# Side-chain changes in a minibinder against a Thermofilaceae 4VR domain protein

A tyrosine stands out on the helical surface covered by this 81-residue minibinder. It belongs to a 4-vinyl reductase (4VR) domain-containing protein from Thermofilaceae, and lies in a stretch of hydrophobic side chains and small serines with a glutamate at either end. Every structure and binding effect described here is computed, and nothing has been measured.

Target sequence, which may be one domain of the protein: MVDLLKDKVAEALKMYREISSKALSGEIEPNPPQNDYSILDLLASERPTFQLVNPEDPVYVSSFRLLRWSEPVDLGQKTFNIVLFTAGRVLGENAVEHGLIKNLDDLVEFALNQRLGIYDIVSADDSSVVINVYESISSSGIPNIGRTVCHFERGFLTAVFSKLYKRRVTVEETHCWGTGYSFDRFEIKISDVSV

Starting binder: SSKIKKENKELFAILYPKFKGLAKRRGPEEEALFDKVDGLIDFDDPSKYLKFRKAIKLIASGVLNPSLFKDNFKKAIETLN

A model of the two together, with the target as the first chain:
Amino acid sequence: MVDLLKDKVAEALKMYREISSKALSGEIEPNPPQNDYSILDLLASERPTFQLVNPEDPVYVSSFRLLRWSEPVDLGQKTFNIVLFTAGRVLGENAVEHGLIKNLDDLVEFALNQRLGIYDIVSADDSSVVINVYESISSSGIPNIGRTVCHFERGFLTAVFSKLYKRRVTVEETHCWGTGYSFDRFEIKISDVSV
Amino acid sequence: SSKIKKENKELFAILYPKFKGLAKRRGPEEEALFDKVDGLIDFDDPSKYLKFRKAIKLIASGVLNPSLFKDNFKKAIETLN
């Protein structure tokens, strides 16, 4: 149930906020890069909160990753980054257009309901939003492969914030499982350009 | 081509217990459909390299949308011959 998931998320958030704070301060160093990896490494997940509520969560994550990122593992990284970003934009545009996301609280709830991850809004003002994501459907459990991988989420957040603020938005992933962290972090810049 | 064969084997080694376990929890018909998919897989047949990829993506799509789960097993069987 959504209520059970929310209860377990509240417990997990205390731990994840401490871990991310230590990583951001340099108290915890990122995992070193893994030079040799395969699609097998990208299908591994570490989603204890989602899995506690739904024991089938690892199958869901593997299925999501198989459908969304099998080509990025194979070759053509830049092309597949664009495909992932576009798929994320479509979801975000539809979610706002259908009234499923009207504000930041809806965004957090939508992400939980769609099993995208535990979204934690670190800060928000008229020009800038910072979001940490824990237990990401895209990245949680993968090794440090020397790059960020959450292009689906960048597209999703770009669309949501652009639609909500009616402005051009850029989203950068600054921290990722793919760069050795145990969380993801997005910096969202909301420009003065109307859309 | 030996790279695609190796990747398909490695993919299935991870996906098999996940898909089998899910099919078993859904019911005996679902488990039987998965067992039929498993029996049609031939990693040594180059004509089936891409068919395998299509089949596992059909199953994965049914995991994400449970109302399609059985139908996607049947489509996977047809894909594999």

The tyrosine is the target's Tyr60, and two binder helices meet the surface around it. On helix 1, Glu10, Leu11 and Ile14 lie against target Ile39 and Leu40. Further along, binder Lys18 and Phe19 touch target Val59, while binder Leu22, Arg25 and Arg26 gather around target Glu56. On helix 3, Ile56, Lys57, Ala60, Val63 and Leu64 follow the target from Val59 to Glu71.

Each variant is built on the working design, meaning the best one so far, and is compared with it. All changes are in the binder.

## 1. E7K and E10H

Together, E7K and E10H are computed to be strongly unfavorable. In the starting binder, Glu7 has no steady partner and Glu10 rests against target Leu40. With both replaced, the binder cannot be placed reliably on the target, so there are no new contacts to interpret.

Removing two negative charges and adding a positive one could disturb the electrostatics of helix 1, but the old contacts do not explain so large a loss, and neither change can be blamed alone. The start remains the working design.

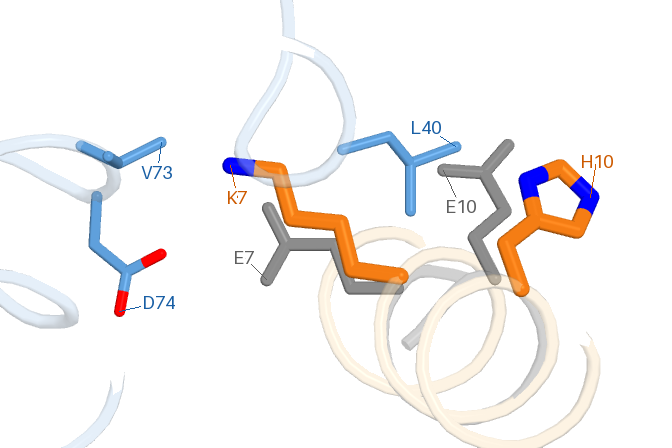
E7K and E10H laid onto the earlier design's pose, with old side chains in gray, new ones in orange, and target Leu40, Val73 and Asp74 in blue. Dashes in these pictures mark polar contacts in a single prediction; some don't hold up in repeat predictions, and the text doesn't count them.

## 2. L22F

The calculation favors L22F. Binder Leu22 touches only target Glu56, whereas Phe22 keeps that contact and also reaches target Val59. The broader ring probably helps by covering more of the valine's nonpolar surface.

Nearby, binder Lys18 gains a contact with target Pro58, and the contact with target Tyr60 passes from binder Leu64 to Val63. L22F is carried forward.

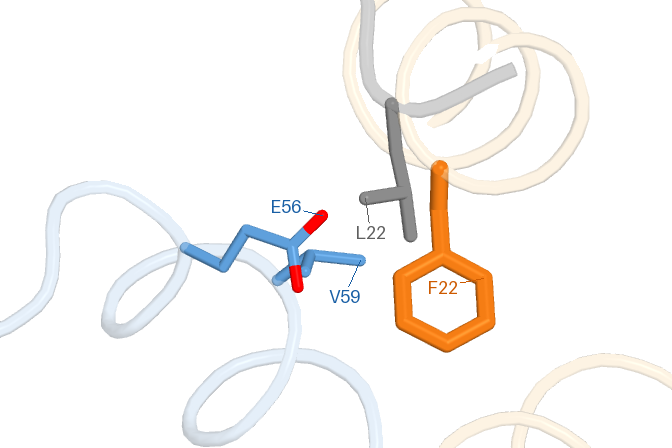
L22F beside target Glu56 and Val59.

## 3. L15K

L15K is heavily disfavored by the calculation. Binder Leu15 only grazes target Leu43, Ser62 and Leu66, yet the lysine variant has no dependable bound arrangement.

Even a lightly touching residue can sit in largely nonpolar surroundings. A lysine near those two leucines would probably have to shed water without finding an opposite charge in return. Leu15 stays.

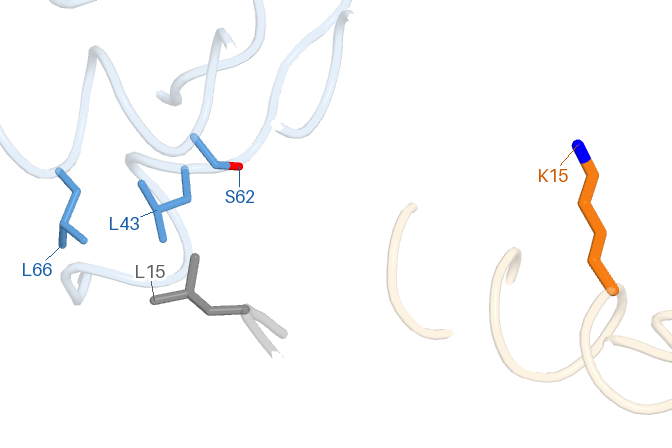
L15K laid onto the earlier design's pose, with target Leu43, Ser62 and Leu66.

## 4. V63Y

V63Y is computed to be unfavorable by a wide margin. Binder Val63 nestles against target Val59, Tyr60 and Ser63, and with tyrosine in its place the binding geometry becomes uncertain. The likely problem is room, since a long, rigid phenol ring needs much more of it than a compact valine. The change is dropped.

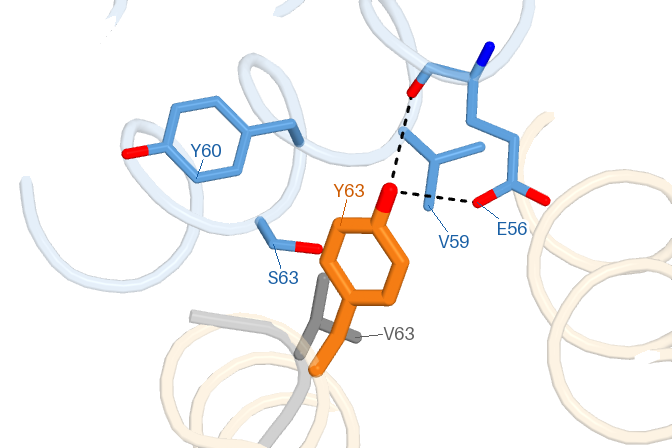
V63Y with target Glu56, Val59, Tyr60 and Ser63.

## 5. I56D

The calculation strongly disfavors I56D. Binder Ile56 makes a hydrophobic contact with target Leu66, while the aspartate variant yields no trustworthy model of the complex.

Aspartate is shorter, charged and a poor helix former. It plausibly removes the nonpolar cover from the target leucine and may also unsettle helix 3. The working design keeps Ile56.

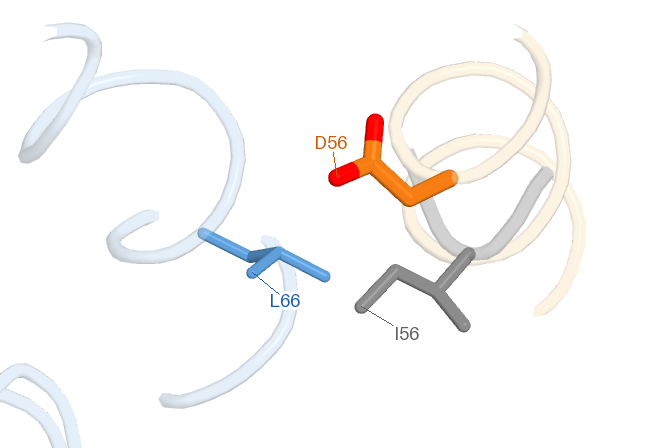
I56D superimposed on the earlier design's pose, next to target Leu66.

## 6. F73L

F73L, on helix 4, is computed to be favorable. Neither phenylalanine nor leucine makes a lasting contact with the target from this position. At the interface, the contact with target Tyr60 moves back from binder Val63 to Leu64.

A smaller side chain might let the binder's helices settle differently, but the contacts do not establish a cause. F73L joins L22F in the working design.

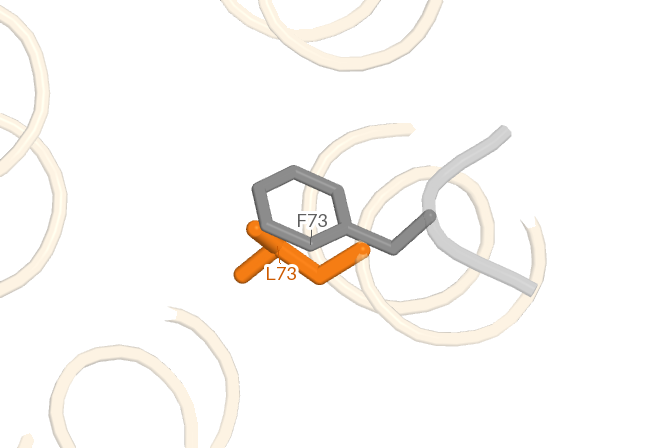
F73L, with no target residue near enough to be drawn.

## 7. F19Y

F19Y comes out about neutral in the calculation. Binder Phe19 leans on target Val59, and Tyr19 does the same while adding a hydrogen bond to target Ser63. Elsewhere, binder Leu11 loses touch with target Ile39.

A new hydrogen bond need not improve predicted binding, because both partners give up bonds to water to form it. That trade may be roughly even here. Phe19 is retained.

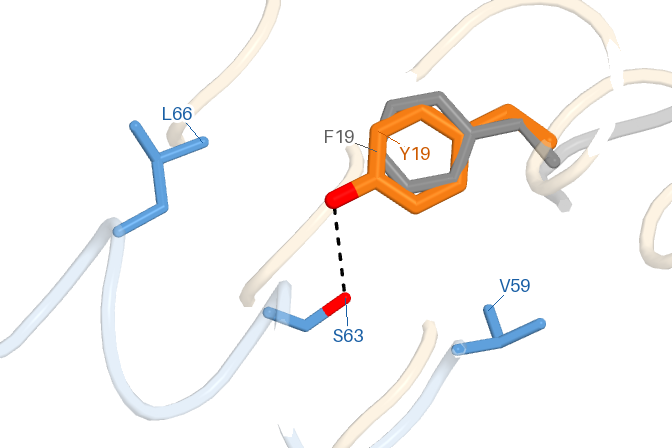
F19Y with target Val59, Ser63 and Leu66.

## 8. R25Y

R25Y is disfavored by the calculation. Binder Arg25 lies along target Glu56 and forms a salt bridge with it, whereas Tyr25 finds no stable partner. The neighboring Arg26 loses its own salt bridge to that glutamate too.

One change thus removes both charge pairings at this end of the site, which probably accounts for the result. Arg25 stays.

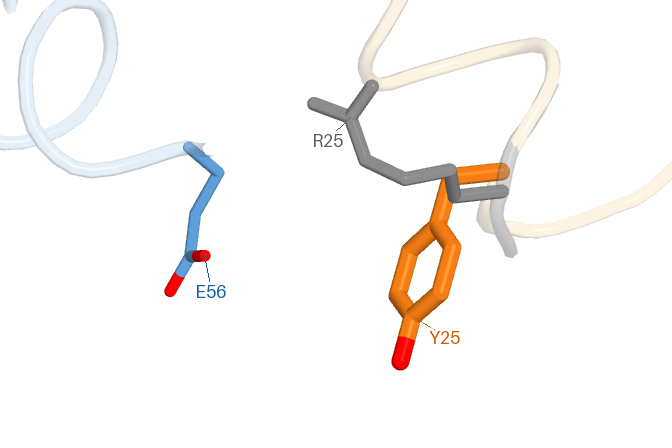
R25Y near target Glu56.

## 9. E10Q

The computed effect of E10Q is negligible. Binder Gln10 rests on target Leu40 just as Glu10 does. The two side chains have nearly the same shape, and a contact with leucine presumably depends on their methylene groups more than on their charge. The working design is unchanged.

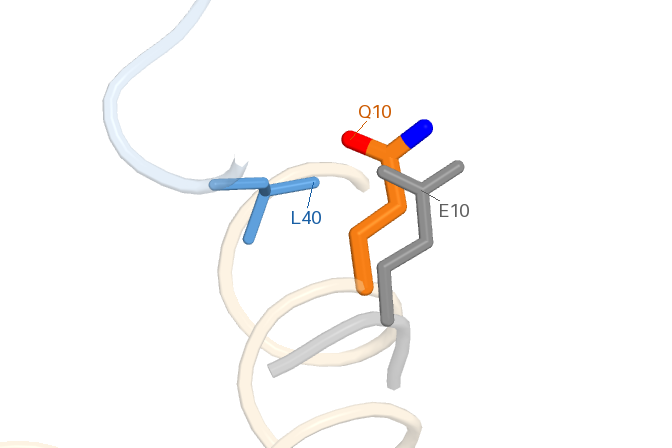
E10Q beside target Leu40.

## 10. V63G

V63G is computed to be highly unfavorable. Binder Val63 now sits against target Val59 and Ser63, and glycine only brushes those residues and Tyr60. The binder also loses the contacts from Leu11 to target Ile39 and from Lys18 to target Val59, along with Arg26's salt bridge to target Glu56.

Binder Leu15 gains a contact with target Leu66, and the backbone of binder Ala60 hydrogen-bonds to target Ser63, but these do not compensate. Glycine probably leaves a gap and loosens the helix. With V63Y, this suggests that the position needs a side chain of intermediate size, and Val63 is kept.

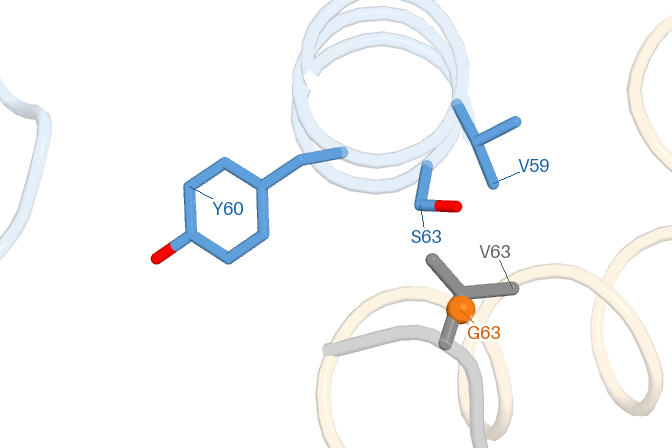
V63G with target Val59, Tyr60 and Ser63.

## 11. I14F and S61I

The pair I14F and S61I is favored by the calculation. Binder Ile14 touches target Leu40, while Phe14 spans both Leu40 and Leu43. On helix 3, Ser61 hardly reaches target Leu67, but Ile61 settles against it.

The neighbors adjust as well. Binder Leu11 shifts from target Ile39 to Leu66, binder Glu10 eases away from target Leu40, and binder Lys18 trades its hydrogen bond to target Ser62 for a packing contact.

Both changes put more nonpolar surface against target leucines, a reasonable explanation for the gain, although their shares cannot be separated. Both enter the working design, alongside L22F and F73L.

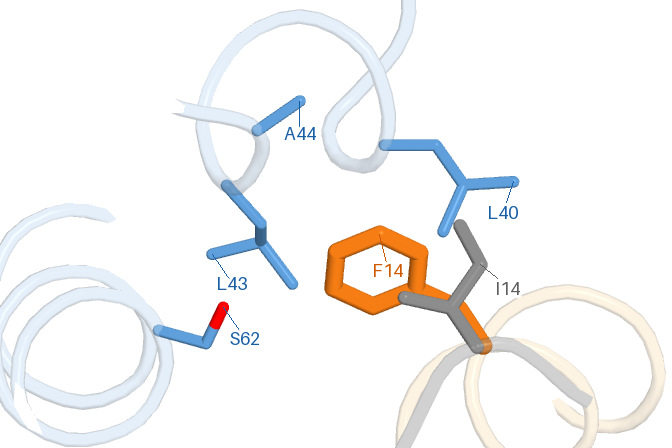
I14F with target Leu40, Leu43, Ala44 and Ser62.

## 12. K18F

The calculation disfavors K18F. Binder Lys18 and its replacement touch the same target residues, Pro58, Val59 and Ser62, so the contacts alone do not explain the difference.

One possibility is that lysine's flexible hydrocarbon stem already supplies the packing while its charged tip stays in water, an arrangement a rigid ring cannot copy. Lys18 remains.

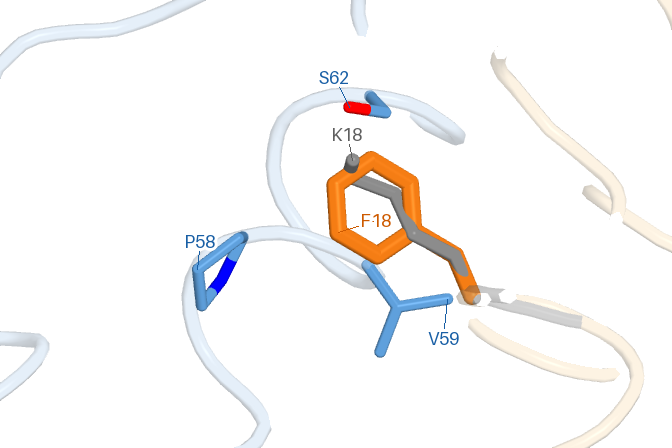
K18F against target Pro58, Val59 and Ser62.

## 13. L15Y and A60G

Combining L15Y with A60G is computed to be unfavorable. Binder Leu15 skims target Ser62 and Leu66, whereas Tyr15 presses on both, reaches target Leu43 and hydrogen-bonds to the backbone of Ser62. In contrast, binder Ala60 fits against target Ser63 and Leu67, and Gly60 keeps only a faint touch on Ser63.

Binder Glu10 regains target Leu40, binder Phe14 adds target Ser62, binder Leu11 returns from target Leu66 to Ile39, and binder Lys18 loses target Pro58. Losing alanine's methyl group and helix stability may outweigh the new contacts, or the tyrosine may itself be a strained fit. This variant cannot distinguish the two, and neither change is kept.

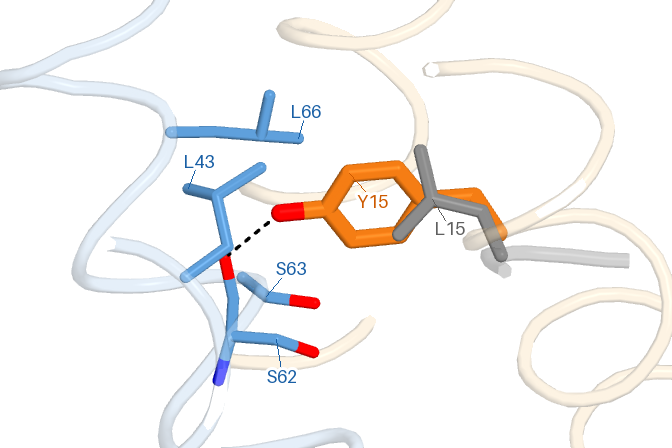
L15Y with target Leu43, Ser62, Ser63 and Leu66.

## 14. E10K

E10K is neither favored nor disfavored by the calculation. Binder Glu10 is only marginally in contact with target Leu40 at this stage, and Lys10 lies more fully against it, to no clear benefit. Glu10 is left in place.

Glutamine and lysine each fare about as well as glutamate, so charge seems to matter little here. The loss in the first variant may therefore come from E7K, from histidine in particular, or from their combination, though the background design differs.

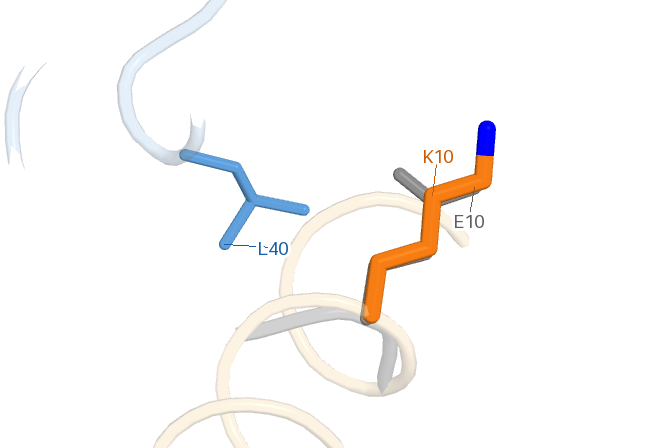
E10K next to target Leu40.

## 15. V63F

V63F is sharply disfavored by the calculation. Binder Val63 contacts target Val59 and Ser63, while Phe63 keeps Val59 and exchanges Ser63 for Tyr60. Helix 1 responds too: Lys18 loses target Pro58 and Ser62, Leu11 moves from target Leu66 to Ile39, and Ile4 and Glu10 pick up target Pro72 and Leu40, respectively.

Such widespread rearrangement suggests that the ring pushes the binder out of its seat. It also implies that bulk, even without a hydroxyl, is enough to explain V63Y. The valine stays.

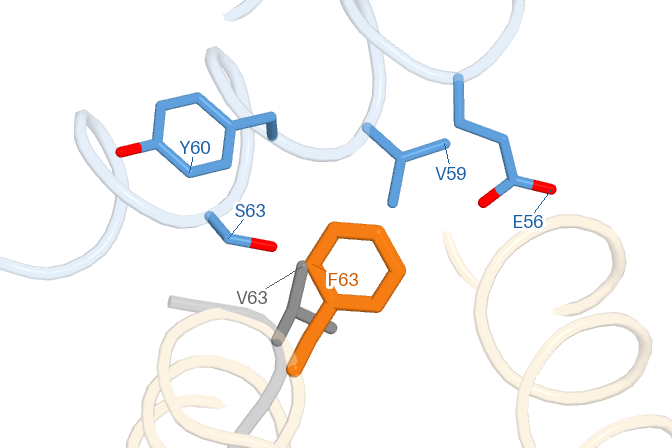
V63F with target Glu56, Val59, Tyr60 and Ser63.

## 16. A60Y

A60Y is computed to be very unfavorable. The methyl group of binder Ala60 tucks between target Ser63 and Leu67, one helical turn apart, and the tyrosine variant has no convincing docked position. The helices probably approach too closely here to admit an aromatic ring. Ala60 is retained.

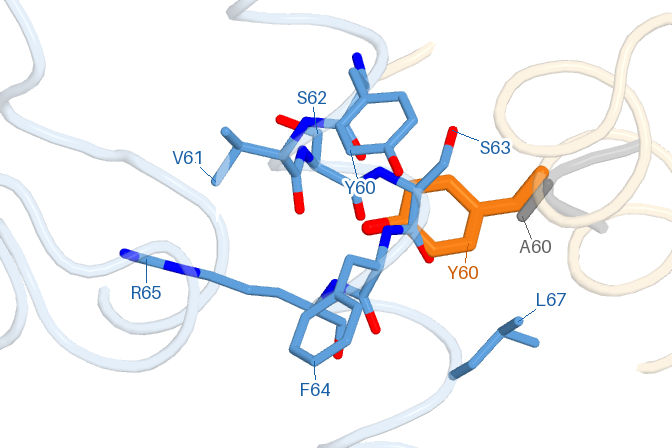
A60Y amid target Tyr60, Val61, Ser62, Ser63, Phe64, Arg65 and Leu67.

## The resulting design

The best design overall is variant 11, which carries I14F, L22F, S61I and F73L. The calculation strongly favors it over the start, and its interface is predicted with confidence. In the final model, binder Glu7 also touches target Ile39, and binder Leu11 lies against target Leu40 and Leu66.

Final sequence: SSKIKKENKELFAFLYPKFKGFAKRRGPEEEALFDKVDGLIDFDDPSKYLKFRKAIKLIAIGVLNPSLFKDNLKKAIETLN

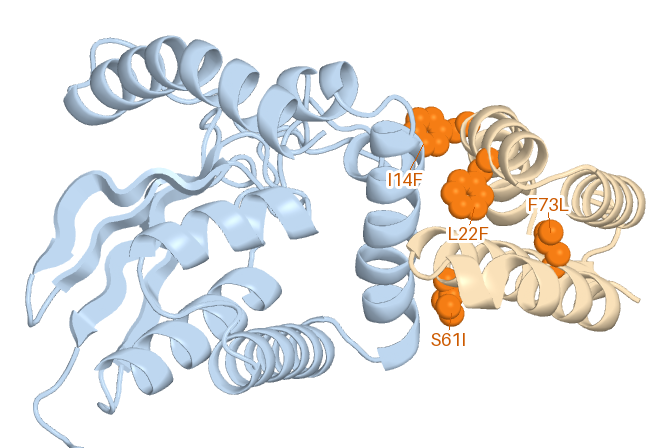
The whole final complex, with the target in pale blue, the binder in pale orange, and side chains that differ from the start as orange spheres.

## What this target wants from a binder

Along binder helix 1, the predictions favor broad nonpolar side chains, with Phe22 over target Val59 and Phe14 over target Leu40 and Leu43. The support for Phe14 comes only in combination with Ile61 on helix 3, which covers target Leu67. They also prefer lysine to phenylalanine at binder position 18, and arginine at 25, where it joins Arg26 in pairing with target Glu56.

Along helix 3, the predictions favor a close match in size: a hydrophobic Ile56 on target Leu66, a small Ala60 between target Ser63 and Leu67, and a compact Val63 against target Val59 and Ser63. Binder Lys57 pairs with target Glu71 and binder Leu64 covers target Tyr60 and Phe64, although no variant tests either. Away from the interface, leucine is preferred to phenylalanine at binder position 73. Glutamine or lysine at position 10, or tyrosine at 19, makes little computed difference.

For predicted binding, the things to avoid in the binder are charged residues at 15 and 56, aromatic rings at 60 and 63, glycine at 63, the paired changes E7K with E10H and L15Y with A60G, and loss of the salt bridges to target Glu56.